The starting design is a 63-residue minibinder lying against a bacterial response regulator. Every structure and outcome here is computed, with no affinity measurement behind it.

Target sequence: MSKGKILVVDDEPELVRAVSMRLRAEGYDVLTAMDGMQATNVAMRETLDLIILDIGMPAGDGHVVARRLRESIRTSAIPIIFLTAKTSELDFSRAYDEGVDKYITKPYDPLELMSAVDSLMRTGDQRQVT

Starting binder: PDPFARGRAYRILKLAKKFEELGLGKIFPLRRIRNAIAFFRKEGKTEQVRKLEEILEKFKKAQ

The binder's first helix runs from the target's Tyr96 and Asp101 toward Ile73, and the following loop rests on the target's Ala77. Its second helix reaches the target's Asp49 and the stretch around Arg122. Each round edits the running best, initially this design, and is compared with it.

Does R11Y improve the binder's predicted affinity? No, it drops. The binder's Arg11, in the first helix, forms a salt bridge with the target's Asp101 and a hydrogen bond to the Gly99 backbone, though it sits near the like-charged Arg70. Tyrosine packs on Arg70 and Gly99 and bonds to the Ser76 backbone. The lost salt bridge, along with fewer contacts from the binder's Phe4 and Arg31, may outweigh that gain here.

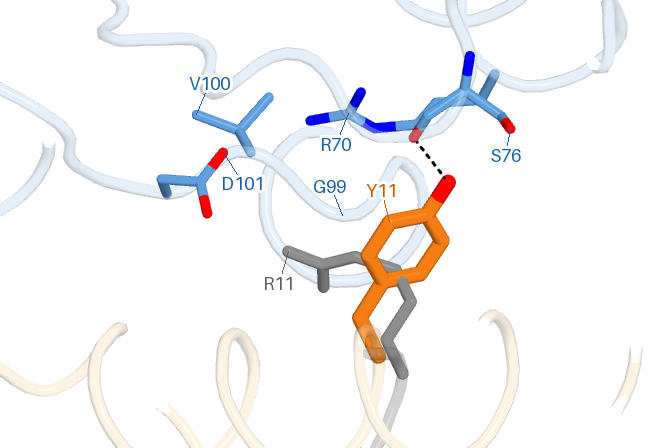
R11Y near the target's Arg70, Ser76 and Asp101, with the old side chain gray, the new one orange and target residues blue. Dashes in these pictures mark polar contacts in a single prediction; the text counts only contacts that most of the models share.

Is the D2G+G7E variant predicted to bind less or more avidly than the running best? Far less avidly, and it has no reliable pose. The binder's Asp2, in the opening loop, loses the carboxylate that pairs with the target's Lys102. Glutamate adds bulk and charge in the first helix, where Gly7 only grazes the target's Tyr96. Either could be responsible.

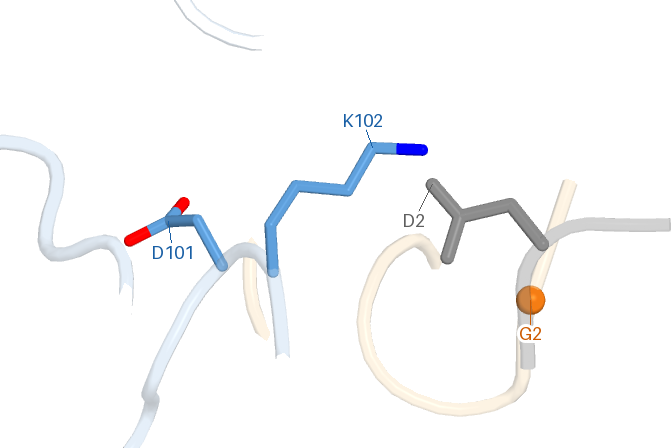
D2G beside the target's Asp101 and Lys102.

How does G7Y+R41Q rate: helpful, harmful or neutral? It badly hurts predicted binding. The binder's new Tyr7 packs on the target's Tyr96, while position 41, in the second helix, has no lasting target contact before or after. The contacts do not explain the loss.

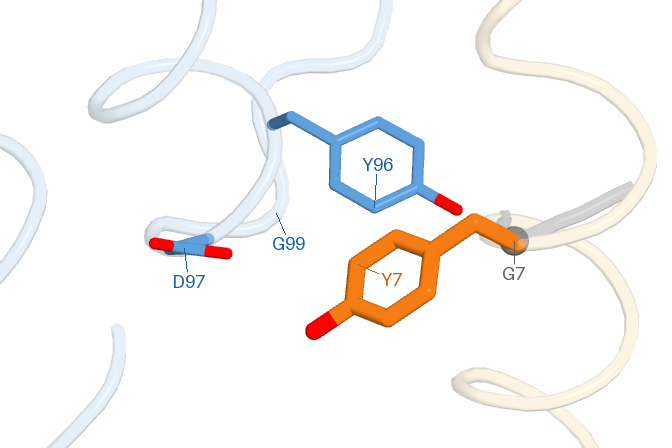
G7Y near the target's Tyr96, Asp97 and Gly99.

Would F4L+N35Q raise affinity? No, the predicted fall is large. The binder's Phe4, early in the first helix, lies against the target's Ala95, Tyr96, Val100, Asp101 and Tyr103. Leucine keeps Tyr96 and Asp101 but trades the rest for Phe92 and Lys102. In the second helix, the binder's Asn35 bonds to the target backbone at Arg122 and Gly124, whereas glutamine reaches Ser119, Leu120 and Arg122. A flat ring may suit the aromatic patch better than leucine, though the edits are not separated.

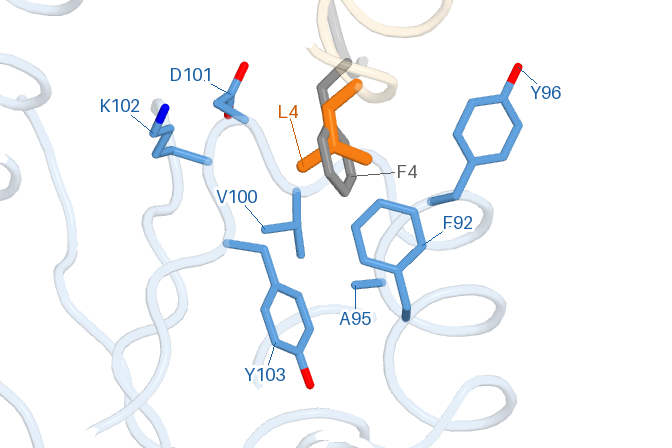
F4L among the target's Phe92, Tyr96 and Tyr103.

Should R11F+N35V bind less or more avidly? Much less avidly, by prediction. The binder's Phe11 packs on the target's Arg70 and Gly99 but offers neither arginine's salt bridge nor tyrosine's hydroxyl. Its Val35 has no polar side chain for the target backbone and makes no stable contact. Removing polar anchors from both helices plausibly explains the result.

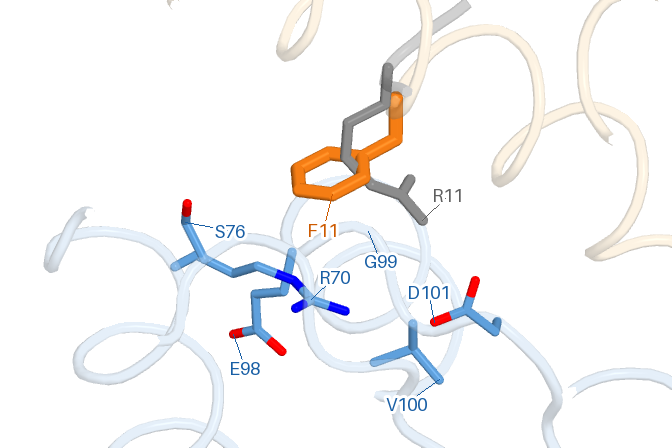
R11F near the target's Arg70, Gly99 and Asp101.

Does R32Y+R41H help, hurt or change nothing? In the model it hurts greatly. The binder's Arg32, in the second helix, packs on the target's Pro79, bonds to the Ala77 backbone and pairs with Asp101. Tyrosine only packs, on Ala77 and Pro79, and the binder's Arg8 shifts toward those residues, losing its Asp101 backbone bond. Position 41 still has no steady contact, so suspicion falls on Tyr32, without proof.

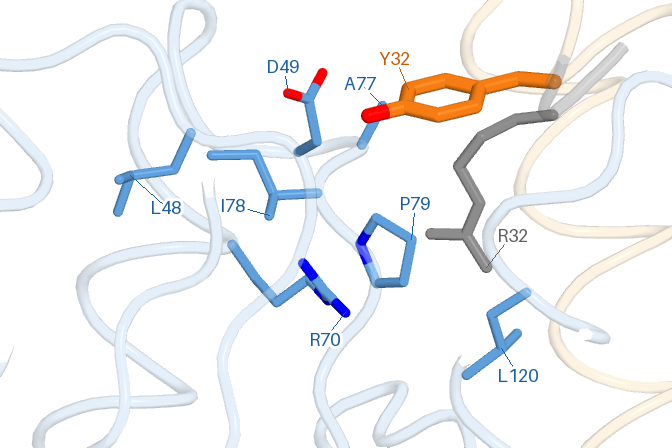
R32Y beside the target's Ala77 and Pro79.

Can R11Y+N35Q improve affinity? Yes, predicted affinity improves, and this becomes the running best. The binder's Tyr11 again packs on the target's Arg70 and Gly99 and bonds to the Ser76 backbone. Its Gln35 bonds to the backbone of Leu120 and Arg122, and its Arg8 gains a salt bridge with Asp101. Since R11Y alone loses, glutamine makes the difference in this setting, perhaps because its longer reach suits the pose with tyrosine.

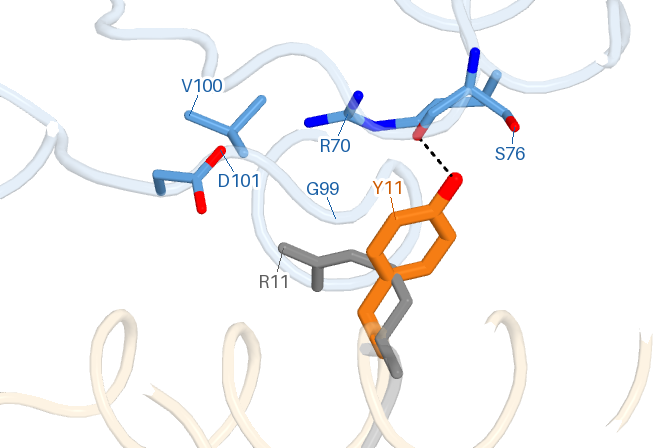
R11Y near the target's Arg70, Ser76 and Gly99.

Is D2N+F19H expected to bind less or more avidly than the new running best? Far less avidly. The binder's Asn2 trades the salt bridge with the target's Lys102 for a bond to the Asp101 backbone, and its Arg8 loses the salt bridge to Asp101. Late in the first helix, histidine still touches the target's Ile73, but is a more polar partner for it than Phe19. Both edits could contribute.

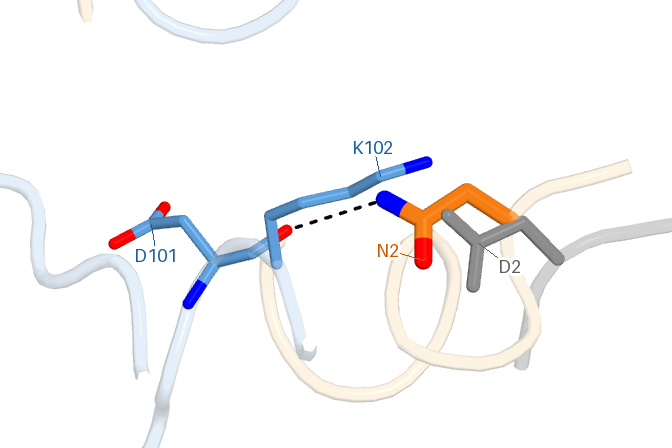
D2N beside the target's Asp101 and Lys102.

What is the verdict on D2W: helpful, harmful or neutral? Very harmful to predicted binding, with no trustworthy pose. This lone edit replaces the acid facing the target's Lys102 with a large neutral ring. Glycine and asparagine here also belong to losing variants, so the missing charge is a likely common cause.

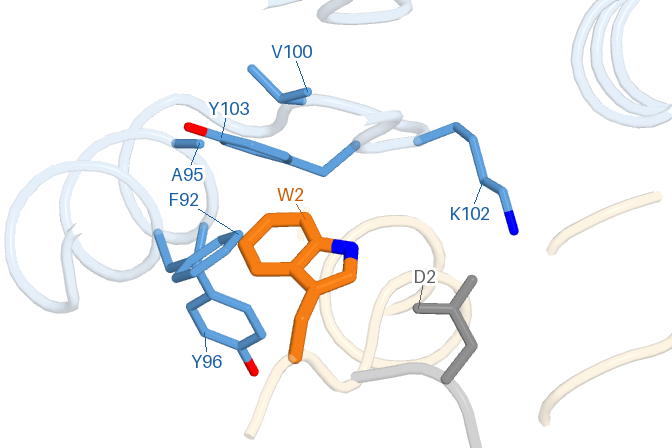
D2W laid onto the earlier design's pose, near the target's Tyr96, Lys102 and Tyr103.

Does affinity rise with K18F+R32W? No, it is predicted to fall steeply, and the pose is uncertain. The binder's Lys18, in the first helix, only brushes the target's Ile73, so little contact is at stake there. Tryptophan at binder position 32 cannot reproduce arginine's salt bridge with the target's Asp101, which seems the likelier cost.

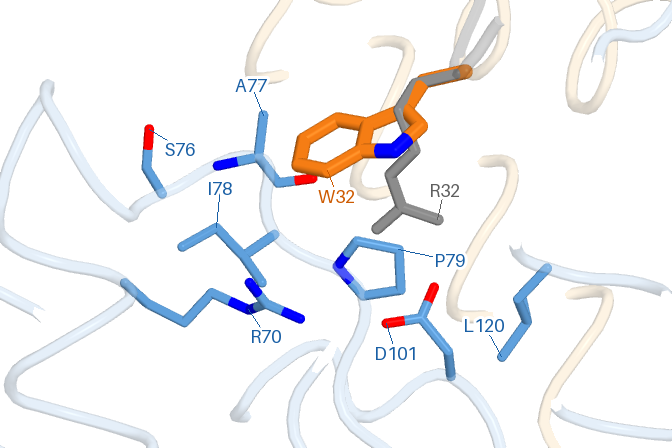
R32W laid onto the earlier design's pose, near the target's Ala77, Pro79 and Asp101.

Would R31D+R34H bind less or more avidly? Much less avidly, in the computation. In the running best's second helix, Arg31 bonds to the target backbone at Asp49 and Leu120 and packs on Thr123, while Arg34 pairs with the target's Asp125. The binder's new Asp31 merely touches Gly124, and its His34 holds no steady contact. These acidic residues and backbone oxygens appear to favor long, positive side chains.

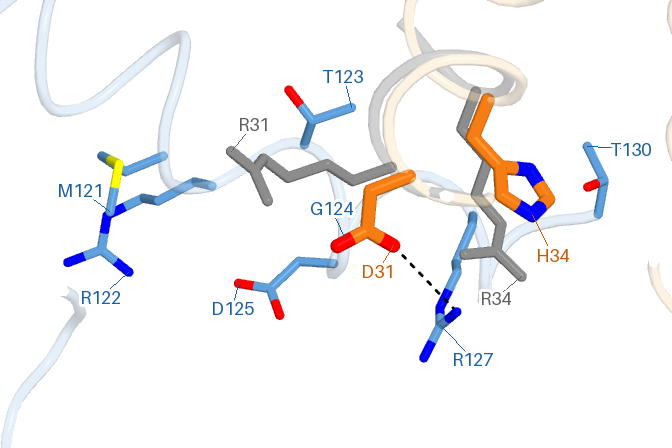
R31D+R34H near the target's Thr123, Gly124 and Asp125.

Is R8E+R34K a help, a hindrance or neutral? A severe predicted hindrance, leaving no dependable pose. The binder's Arg8, in the first helix, packs on the target's Leu120 and holds Asp101 by both side chain and backbone. Glutamate would put a negative charge beside that acid, so repulsion is plausible. Lysine at binder position 34 keeps the charge facing the target's Asp125, but its share in the loss is unknown.

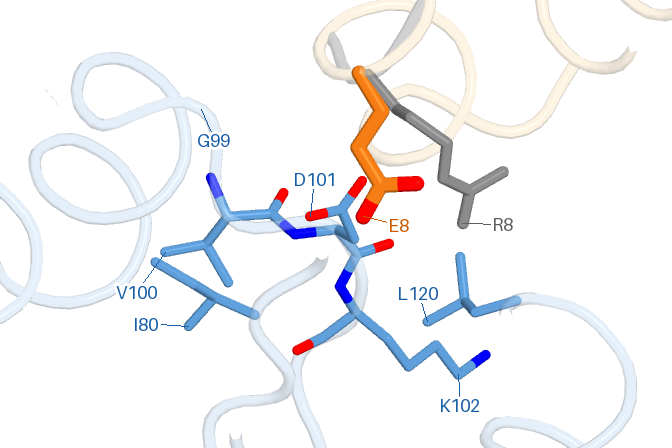
R8E laid onto the earlier design's pose, near the target's Asp101, Lys102 and Leu120.

Does Y11Q+R32I strengthen binding? No, predicted affinity drops sharply, and no pose is convincing. Glutamine removes the binder ring that lies on the target's Arg70 and Gly99. Isoleucine can form neither Arg32's bond to the target's Ala77 backbone nor its salt bridge with Asp101. Either loss could matter.

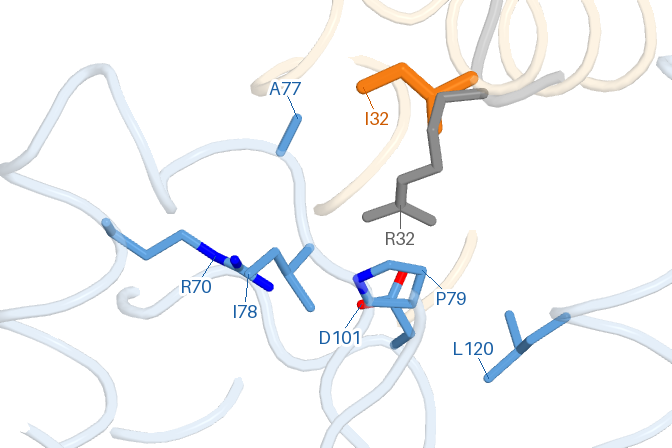
R32I near the target's Ala77, Pro79 and Asp101.

Is R8G predicted to bind less or more avidly than the running best? More avidly, so the edit is kept. Glycine gives up Arg8's hold on the target's Asp101 and Leu120, and only skims Gly99, Val100 and Asp101. Meanwhile, the binder's Arg32 gains packing on the target's Ala77. The lost contacts do not explain a gain, but removing a bulky, positive neighbor may let Arg32 settle better. Unlike glutamate, glycine brings no charge to repel Asp101.

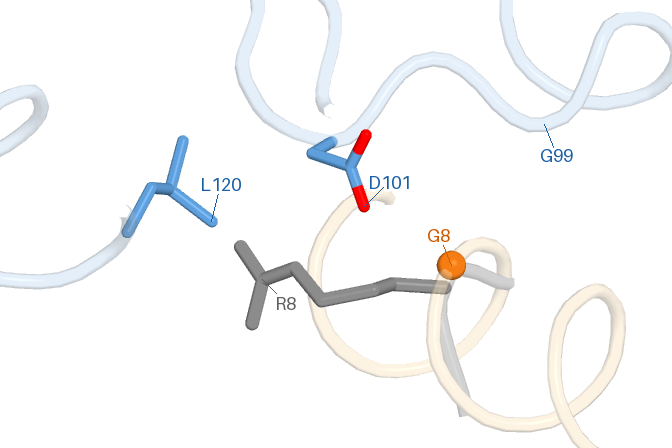
R8G near the target's Gly99, Asp101 and Leu120.

How does F4M+R32T rate: helpful, harmful or neutral? It hurts heavily in the prediction, and the pose is unresolved. The binder's Phe4 now packs on the target's Phe92, Ala95, Tyr96 and Tyr103, which flexible methionine may cover less well. Short, neutral threonine cannot replace Arg32's salt bridge to the target's Asp101. The blame cannot be divided between them.

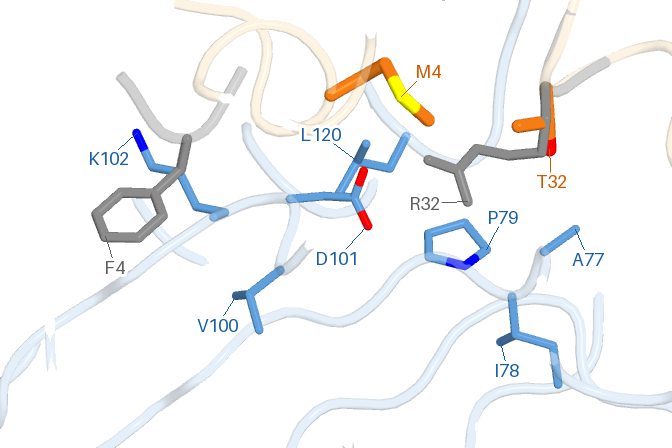
F4M+R32T laid onto the earlier design's pose, near the target's Ala77, Pro79 and Asp101.

Does Y11E+Q35N improve affinity? No, the predicted drop is large, with no credible pose. Glutamate might attract the target's Arg70, but it lacks the ring with which the binder's Tyr11 covers Arg70, Ser76 and Gly99. Asparagine shortens the binder side chain that reaches the target backbone at Leu120 and Arg122. Both features may be missed.

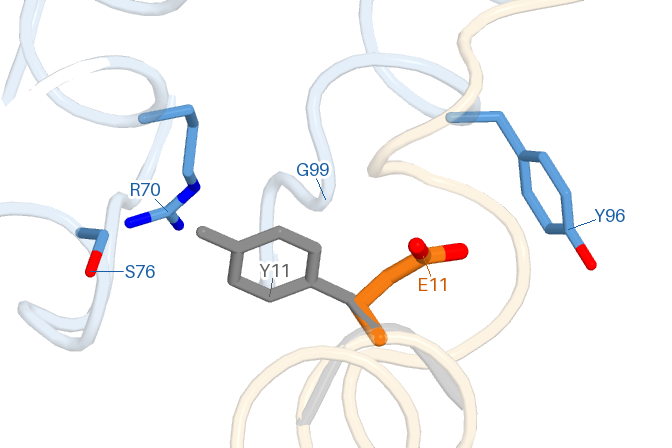
Y11E laid onto the earlier design's pose, near the target's Arg70, Ser76 and Gly99.

The best design overall carries R8G+R11Y+N35Q. It is predicted to bind far better than the start, and its interface is modelled with confidence.

Final binder: PDPFARGGAYYILKLAKKFEELGLGKIFPLRRIRQAIAFFRKEGKTEQVRKLEEILEKFKKAQ

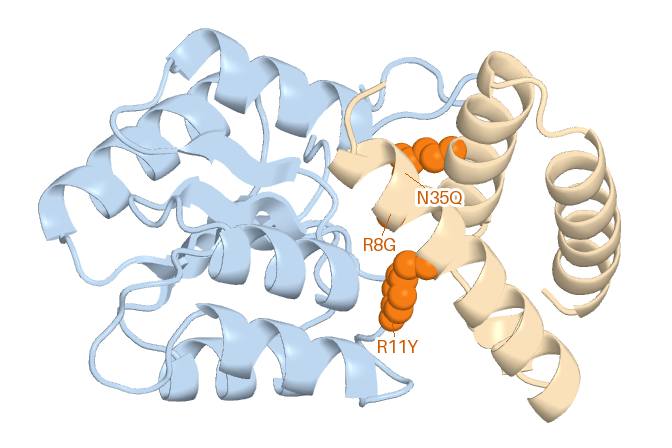
The whole final complex, with the target pale blue, the binder pale orange and side chains that differ from the start as orange spheres.

So what does this target want from a binder? The predictions favor an acid at binder position 2 for the target's Lys102, and phenylalanine at 4 for the patch around Tyr96. They favor tyrosine at 11, against the target's Arg70 and Ser76, when paired with glutamine at 35 for the Leu120 and Arg122 backbone. In that setting, glycine at 8 beats arginine. Binder arginines at 31, 32 and 34 serve the target's backbone oxygens, Asp101 and Asp125. The binder's nonpolar Leu15, Phe19, Leu24, Phe28 and Pro29 cover the target's Ile73 to Ala77 stretch, though only Phe19 among them is tested.

The predictions disfavor losing the charge at binder position 2 or 32, enlarging Gly7, and placing acids at 8, 11 or 31. Most of these warnings come from paired edits, so they are less certain for each position alone.